Interviewer: Which surface of the target does the binder cover?

Designer: The target is a DUF3221 domain-containing protein from Clostridium, and the binder is an antibody Fv, a VH paired with a VL. It covers the end of a helix, with E70, V71, E73 and S74; the loop that follows, V75 to T77; and the strand from G78 to K82. W98 and K101 lie at the edge. Acidic and basic side chains sit close together here, so a binder's charges have to be placed with care. No measured affinities support any of this: the structures and the outcomes are both computed predictions.

Interviewer: Here are the sequences, with every chain numbered sequentially from its first residue.

Target: MCGCTKYELVGEVESTVTNKEYIKSSVTMIPMTISNGKTITTTMRPQINPEEYNIKLKYKNITTTINNKEVYESVETGDKLKVNYYITSNKKKEKIEWGGK
Starting design: VH: EVQLLESGGGLVQPGGSLRLSCAASGFTLRLKSMNWVRQAPGKGLEWVSSITPFHGSTYYADSLKGRFTISRDNSKNTLYLQMNSLRAEDTAVYYCARRQHHALDIWGQGTLVTVSS VL: QSVLTQPPSASGTPGQRVTISCTGTSSNFGDGSYVSWYQQLPGTAPKLLIYGNNKRPSGVPNRFSGSKSGTSASLAISGLRSEDFADYYCGTWDSSRDLVVFGGGTRLEIK

In silico complex, binder last:
């Protein structure tokens, strides 16, 4: 079974902003277990989860979420945002992505 | 601190042209929906045109019949309204306004356009 | 004509409470719509009073309040003052054309 299917750009399409969500930063302590063959030691390691400025976009039945502060502060739900539209070569999967402009 | 200042209004004959300007300070125009709204003497508010953030899709009131063009110059942080083929019914105070929270939250003081022979 | 309907005038006396109505249709003023209210003092530009049906921008006194139910919205002004003499417009945003639809305006007289 070959996993070589890749996305090909079709063009630009106009998406709609359906939702916006701010997620504040947090710190999660993750246990790490180290074995030297005789003893097992568990230590705690911080994982920093940065804040997210999430914008949900929809084009037809395709959705995506982007994390971008400038876009988040610029658009409202219901706004149109032009995005890149991709289809896989076997035409089984589609996606949209914010192009940064 | 956030301000919009319109200019370019005046007296013009029917069929003439004018370009209105709206200088923005305290925020970046490219990042907000910007709007023109007009008010004929003694009348209510009428939306004229808008331009969306980033890509800059433009929208116009149907009554304009393609006579007006909204644009912006991001390097000057300035919004424009090019008005062609002006008619007496276009006589109004023209406001620029910013949209935020699905409402027009910041307005300029307006510039008067009078279309008269 | 205006798509949103407001009474052309309203009146009250200092210290009293007045409401100004704004009525739309299910197509422009139904579920998921947001109402805004604008005050226009004589000879000045409009100013946002209420957004999101019932939220006040910074600097707007809490004696101004808004509500929306079904296809109707109301602006309430309590503790009326002589400086509240103005025209009041409701509006709603139409995302399909990125425009604000305005009501016809209500002139509030203070006696």
């Amino acid at each position: 079974m070959c996993g070589c299917t890749k996305y090909e750009l079709v063009g630009e399409v106009e998406s709609t902003v359906t939702n916006k969500e701010y997620i504040k930063s947090s710190v999660t302590m993750i246990p790490m277990t180290i074995s030297n063959g005789k003893t097992i030691t568990t230590t705690m390691r911080p994982q920093i989860n940065p804040e997210e400025y999430n914008i949900k976009l929809k084009y037809k039945n395709i959705t995506t979420t982007i994390n971008n502060k400038e876009v988040y502060e610029s658009v409202e739900t219901g706004d149109k945002l032009k995005v890149n539209y991709y289809i896989t070569s076997n035409k089984k999967k589609e996606k949209i992505e914010w192009g940064g402009k | 601190e956030v301000q919009l200042l319109e200019s370019g209004g005046g007296l013009v004959q029917p069929g003439g042209s004018l370009r209105l300007s709206c200088a923005a300070s305290g925020f970046t125009l490219r990042l907000k929906s910007m709007n023109w709204v007009r008010q004929a003497p003694g009348k209510g508010l009428e939306w004229v045109s808008s331009i969306t953030p980033f890509h800059g899709s433009t929208y116009y009131a149907d009554s304009l019949k393609g006579r007006f063009t909204i644009s912006r110059d991001n390097s000057k942080n300035t919004l424009y309204l090019q008005m062609n083929s002006l008619r007496a019914e276009d006589t109004a105070v023209y406001y620029c306004a910013r949209r935020q929270h699905h409402a027009l939250d910041i307005w300029g003081q307006g510039t008067l356009v009078t279309v008269s022979s | 004509q205006s798509v949103l309907t407001q009474p052309p005038s309203a009146s009250g006396t200092p210290g009293q409470r007045v409401t100004i109505s704004c009525t739309g249709t299910s197509s422009n003023f139904g579920d998921g719509s947001y109402v805004s209210w604008y005050q226009q003092l004589p000879g000045t530009a409009p100013k946002l009073l209420i957004y999101g049906n019932n939220k006040r921008p910074s600097g707007v006194p809490n004696r101004f309040s808004g509500s929306k139910s079904g296809t109707s919205a109301s602006l309430a002004i309590s503790g009326l003052r002589s400086e509240d003499f103005a025209d009041y417009y409701c509006g709603t945003w139409d995302s399909s054309r990125d425009l604000v639809v305005f009501g016809g305006g209500t002139r509030l007289e203070i006696k």

What holds the starting design in place?

Designer: Mostly VH. In CDR-H1, L31 packs against target E70 and K32 bonds to the backbone of E73. In CDR-H2, F54 covers E70, V71, S74, W98 and K101, while H55 rests on K82. In CDR-H3, R99 forms a salt bridge with D79, and H101 and H102 meet E76 and T77. VL adds W93 and S95 around G78, and its D98 sits uncomfortably near D79, since both are negative. This design is the first incumbent.

Interviewer: The first step is VL S95H in CDR-L3, a small polar residue exchanged for a larger aromatic one. How does it fare?

Designer: It scores level with the incumbent, which stays. S95 packs on target G78, and H95 does the same. The extra size seems neither to help nor to hurt, perhaps because the one contact listed here is kept.

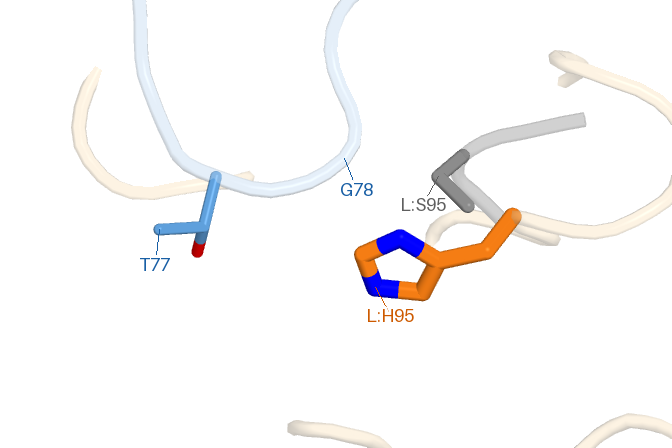
VL S95H in close-up, with the old side chain in gray, the new one in orange, and target residues T77 and G78 in blue. Each close-up shows one of several predicted models, with close polar atoms joined by dashes; only those that persist from model to model count as bonds in the text.

Interviewer: Next is VH H101R in CDR-H3, which puts a longer, positively charged side chain at the tip of the loop.

Designer: Predicted affinity is essentially unchanged, so the incumbent is kept. At this position the binder's backbone, not its side chain, hydrogen-bonds to target E76, and that bond survives the mutation. That probably explains why the swap matters so little.

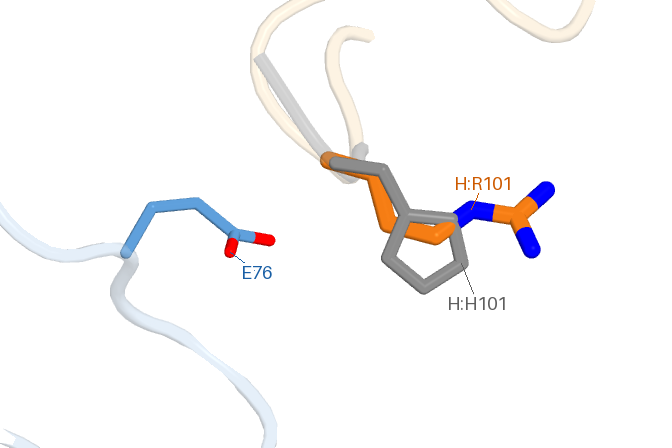
VH H101R in close-up, with target residue E76.

Interviewer: The following step is VH S33R in CDR-H1. Serine is small and neutral; arginine is long and positive.

Designer: By the model, this variant is much more likely to bind, and it becomes the new incumbent. S33 has no steady contact with the target, whereas R33 comes within reach of D79, though only lightly in this model. Nearby, R99 now also packs on E76, and VL D98 is no longer crowded against D79. A likely reason for the gain is the added positive charge beside an acidic residue.

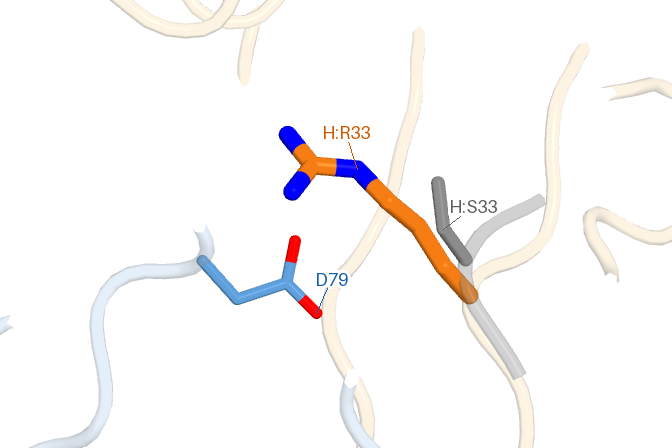
VH S33R in close-up, with target residue D79.

Interviewer: With R33 in place, the next mutation is VH H55F in CDR-H2, one aromatic ring for another, but without the polar nitrogens.

Designer: It scores below the incumbent, a plain loss, and is dropped. H55 both packs on target K82 and hydrogen-bonds to it. F55 keeps the packing and loses the bond. The inference is that a ring alone is not enough beside this lysine, and that the polar contact counts.

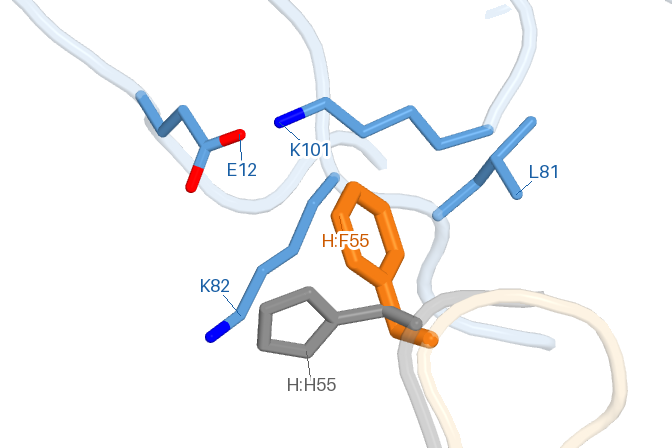
VH H55F in close-up, with target residues E12, L81, K82 and K101.

Interviewer: Then VH R99E in CDR-H3, which reverses the charge.

Designer: The mutation is predicted to diminish binding, and the incumbent holds. R99 packs on target E76 and pairs with D79; E99 has no steady contact at all. Other residues rearrange: VH R30 reaches E70, and H101 and H102 find new bonds to E76 and D79, but VL S95 leaves G78. Like charges repel, so a glutamate facing E76 and D79 is a probable cause.

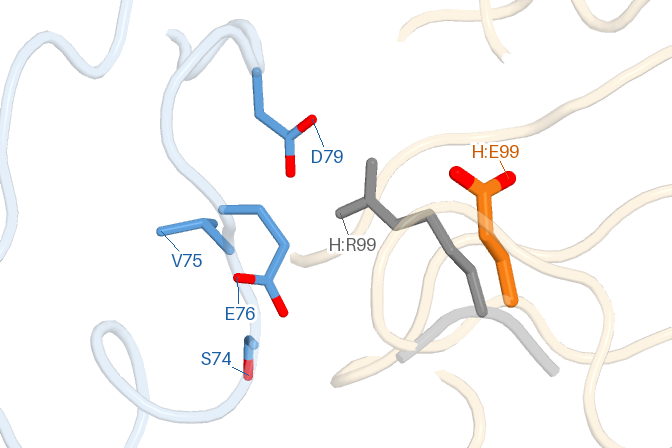
VH R99E in close-up, with target residues S74, V75, E76 and D79.

Interviewer: The same position again, VH R99S: this time the charge is removed rather than reversed, and the side chain is short.

Designer: Less likely to bind than the incumbent, by the model, so it isn't carried forward. S99 touches nothing steadily, and both the packing on E76 and the salt bridge to D79 disappear. VH R30 and S57 pick up hydrogen bonds to K101 and E14, while VL S95 again loses G78. Serine is probably too short and too neutral to replace what arginine does here.

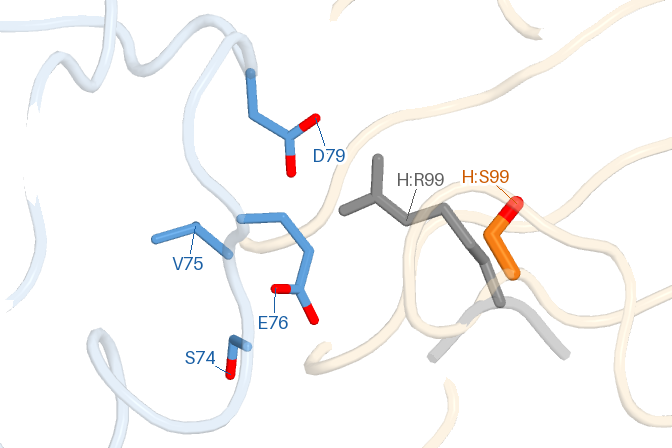
VH R99S in close-up, with target residues S74, V75, E76 and D79.

Interviewer: Over to VL, with L99S in CDR-L3, a greasy side chain for a small polar one.

Designer: Predicted affinity increases, clearly though not dramatically, and the design with both R33 and S99 in VL becomes the incumbent. The contacts don't explain it: neither L99 nor S99 steadily touches the target, and no other contact changes. The result is worth keeping, but not worth building a theory on.

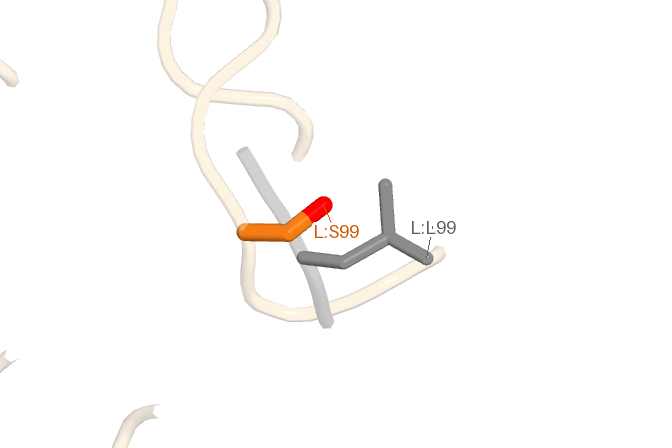
VL L99S in close-up, with no target residue near enough to be drawn.

Interviewer: Next is VH T52N in CDR-H2, one modest polar residue for another.

Designer: This one scores far below the incumbent and is set aside. T52 makes no steady contact, and N52 gains only a marginal one with target K80. The larger changes are around it: P53 comes off S74, H55 loses its bond to K82, and F54 trades E70 for V75 and L81. The mutation may act indirectly, by disturbing the neighbors that do the work.

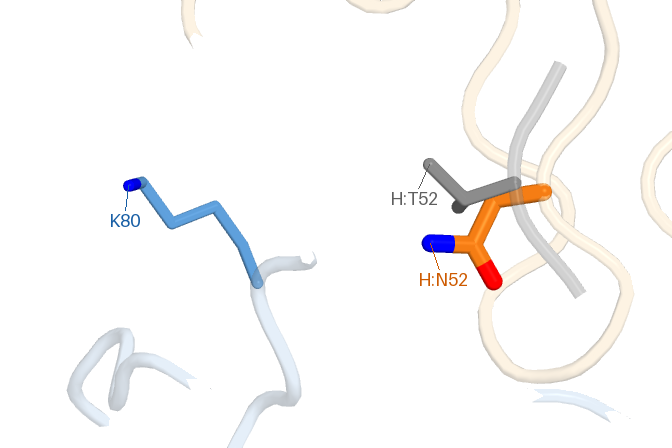
VH T52N in close-up, with target residue K80.

Interviewer: In CDR-H3, VH H102F swaps histidine for phenylalanine, much as H55F does in CDR-H2.

Designer: Here the model sees no real difference, and the incumbent stays. H102 packs on target E76 and hydrogen-bonds to T77, to its backbone as well as its side chain. F102 keeps only the packing. H55 also loses its bond to K82, while R30 gains one to the backbone of K101. Perhaps the retained aromatic packing makes up for the lost polarity at this site.

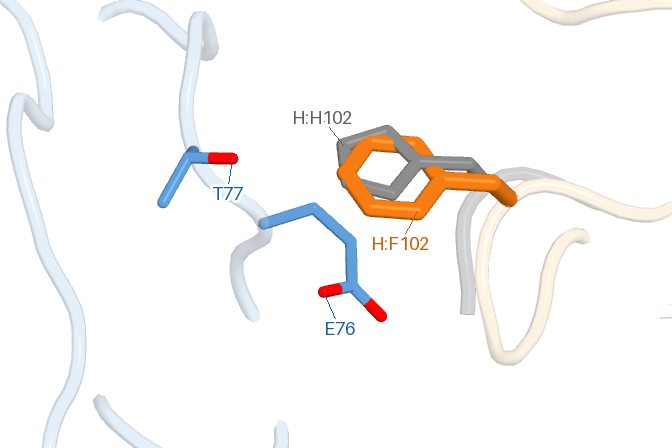
VH H102F in close-up, with target residues E76 and T77.

Interviewer: The next step is VH L31A in CDR-H1, which trims a hydrophobic side chain almost to nothing.

Designer: Binding is predicted to weaken, plainly, so L31 stays. Its backbone bond to target S74 survives in A31, but the side chain's packing on E70 is gone, and H55 loses its bond to K82. Alanine is probably just too small to cover the carbon chain of E70.

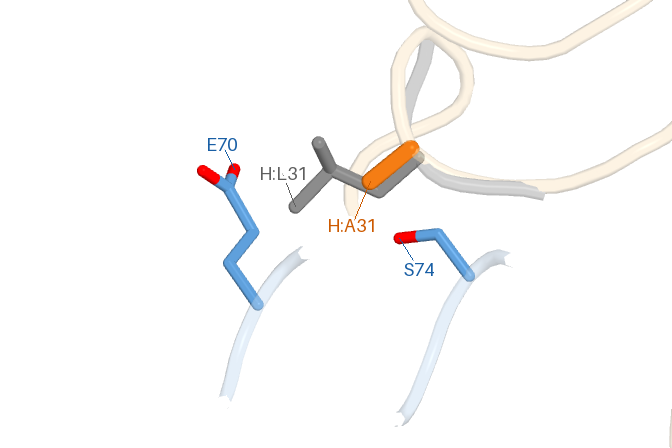
VH L31A in close-up, with target residues E70 and S74.

Interviewer: VH F54T, in CDR-H2, replaces a large aromatic with a small polar residue.

Designer: Predicted affinity decreases sharply, and the mutation is rejected. F54 spreads over E70, V71, S74, W98 and K101 of the target; T54 keeps no more than a light touch on E70. New salt bridges from R30 to E70 and from R99 to E76 don't rescue the score. The loss of so much aromatic surface is the likeliest reason.

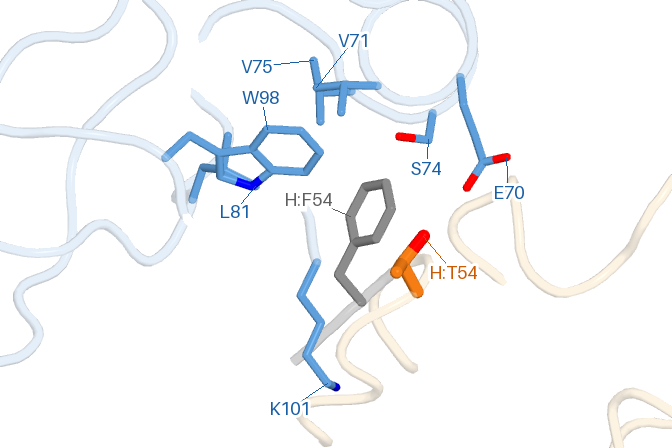
VH F54T in close-up, with target residues E70, V71, S74, V75, L81, W98 and K101.

Interviewer: Back to CDR-H3 for VH R99K, which keeps the positive charge.

Designer: Even so, it falls far short of the incumbent, which remains. K99 forms salt bridges with both E76 and D79, yet it no longer packs on E76 as R99 does. Elsewhere H102 loses its bond to the backbone of T77, and VL D98 loses its salt bridge to K80. Charge alone therefore doesn't seem to be enough; arginine's broader, flatter end may matter too.

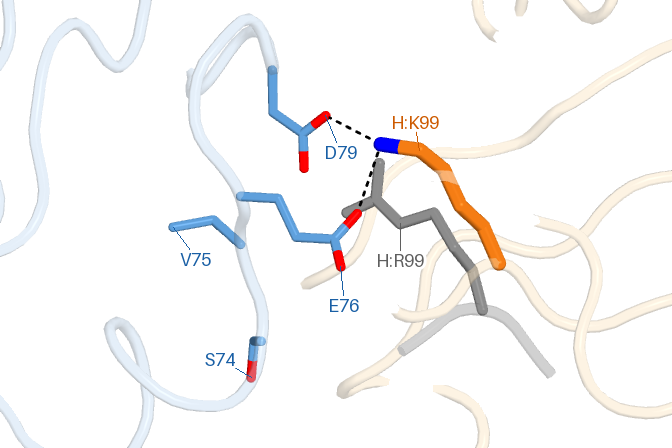
VH R99K in close-up, with target residues S74, V75, E76 and D79.

Interviewer: Then CDR-H2 again: VH H55I, a branched hydrophobic in place of histidine.

Designer: The model strongly disfavors it, and H55 is retained. I55 packs on target E14, K80 and K82, which is more than H55 covers, but it can't hydrogen-bond to K82. F54 also loses W98, and VL S95 loses G78. As with F55, the missing polar group is a reasonable suspect: a greasy side chain among charged ones gains little.

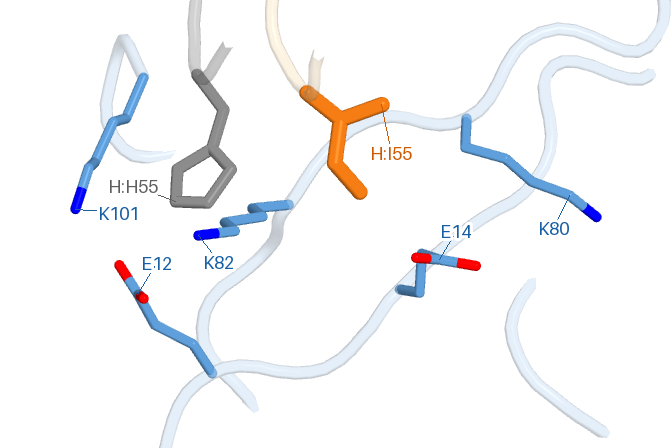
VH H55I in close-up, with target residues E12, E14, K80, K82 and K101.

Interviewer: VH Y59F, at the far end of CDR-H2, removes a single hydroxyl.

Designer: That leaves the prediction about where it is, so the incumbent is unchanged. Y59 only grazes target K80, and F59 has no steady contact. With so little at stake in the contacts, a small effect is what one would expect.

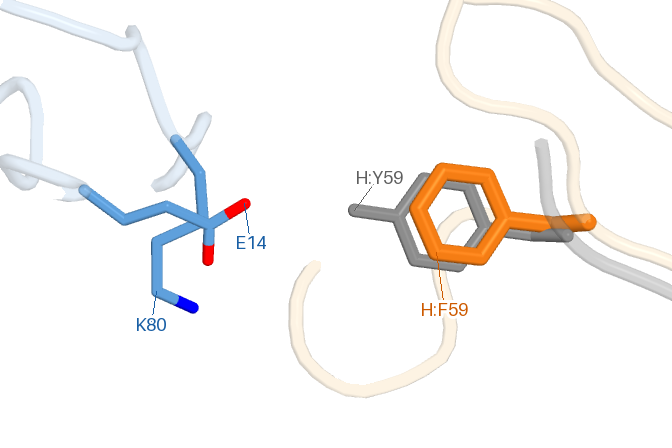
VH Y59F in close-up, with target residues E14 and K80.

Interviewer: Position 99 of VH once more, now R99P, a rigid, uncharged residue.

Designer: By the model it is much less likely to bind, and it goes no further. P99 makes no steady contact. R33 strengthens its hold on D79 and bonds to the backbone of K80, but H55 loses K82, and VL S95 loses both G78 and K80. Proline can't supply the missing charge, and its rigidity may also disturb the loop.

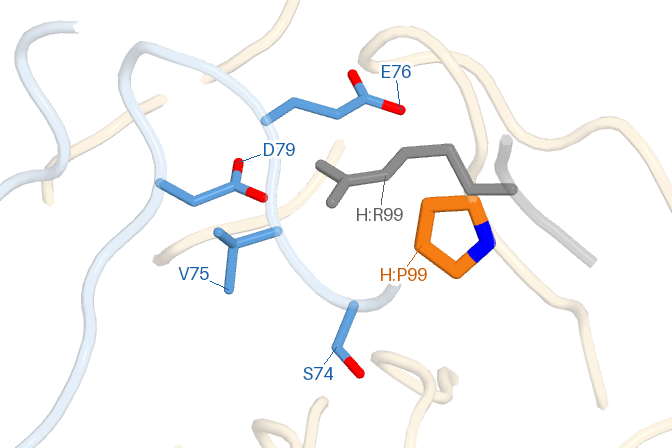
VH R99P in close-up, with target residues S74, V75, E76 and D79.

Interviewer: What about VH P53Y in CDR-H2, a compact ring exchanged for a large aromatic with a hydroxyl?

Designer: It is predicted to diminish binding severely, so P53 stays. Locally the tyrosine looks richer: it packs on S74 and V75 and bonds to D79 and the backbone of K80, where P53 only packs on S74. But H55 loses its bond to K82, R99 stops packing on E76, and H102 lets go of the T77 backbone. Tyrosine's bulk possibly displaces better-placed neighbors.

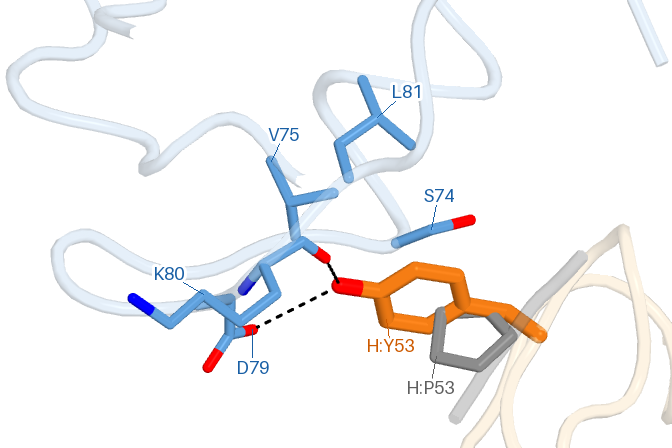
VH P53Y in close-up, with target residues S74, V75, D79, K80 and L81.

Interviewer: And VL S95K in CDR-L3, where the earlier change was to histidine?

Designer: This scores below the incumbent, a plain drop, and isn't adopted. S95 packs on target G78, and its backbone bonds to K80; K95 has neither contact. A long positive side chain near K80 probably meets repulsion, which histidine, mostly neutral, would largely avoid.

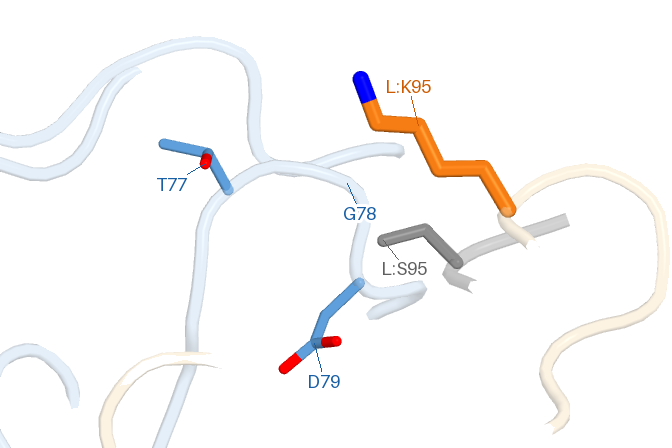
VL S95K in close-up, with target residues T77, G78 and D79.

Interviewer: Which design stands at the end?

Designer: The incumbent with VH S33R and VL L99S, predicted to be far better than the start. Confidence in its modelled interface is moderate. In this final model, R33 forms a full salt bridge with D79, alongside R99.

Final design: VH: EVQLLESGGGLVQPGGSLRLSCAASGFTLRLKRMNWVRQAPGKGLEWVSSITPFHGSTYYADSLKGRFTISRDNSKNTLYLQMNSLRAEDTAVYYCARRQHHALDIWGQGTLVTVSS VL: QSVLTQPPSASGTPGQRVTISCTGTSSNFGDGSYVSWYQQLPGTAPKLLIYGNNKRPSGVPNRFSGSKSGTSASLAISGLRSEDFADYYCGTWDSSRDSVVFGGGTRLEIK

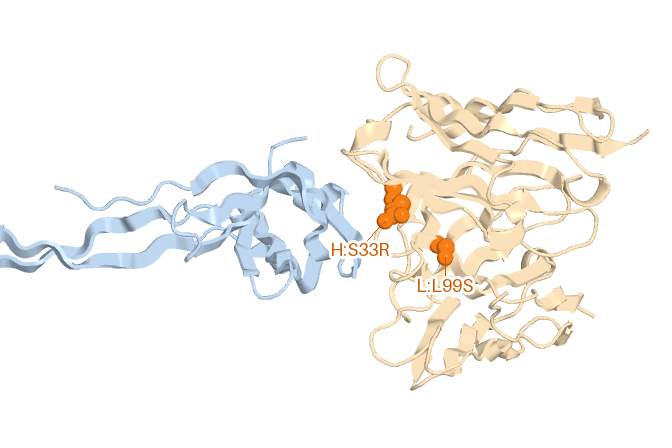
The whole final complex, with the target in pale blue, the binder in pale orange, and the side chains that differ from the start as orange spheres.

Interviewer: So what does this target want from a binder?

Designer: The predictions favor positive charge facing E76 and D79. At VH 99, arginine beats glutamate, serine, lysine and proline, so both its charge and its packing seem to be needed; arginine at VH 33 adds to it. Over the helix end, they favor a large aromatic at VH 54 and a leucine-sized hydrophobic at VH 31. Beside K82, VH 55 should be histidine, or at least something that can both pack and hydrogen-bond, since phenylalanine and isoleucine both lose.

Other positions are more forgiving. VH 101 works through its backbone and accepts arginine, VH 102 accepts phenylalanine, and VH 59 hardly matters. VL 95 tolerates serine or histidine but not lysine, so extra positive charge near K80 is best avoided. VH 52 and 53 are best left as threonine and proline, because changes there upset neighboring contacts even when they add new ones. Serine at VL 99 is favored too, for reasons the contacts don't show.

The broader lesson is that a new contact is worth little if it costs the ones around F54, H55 and R99.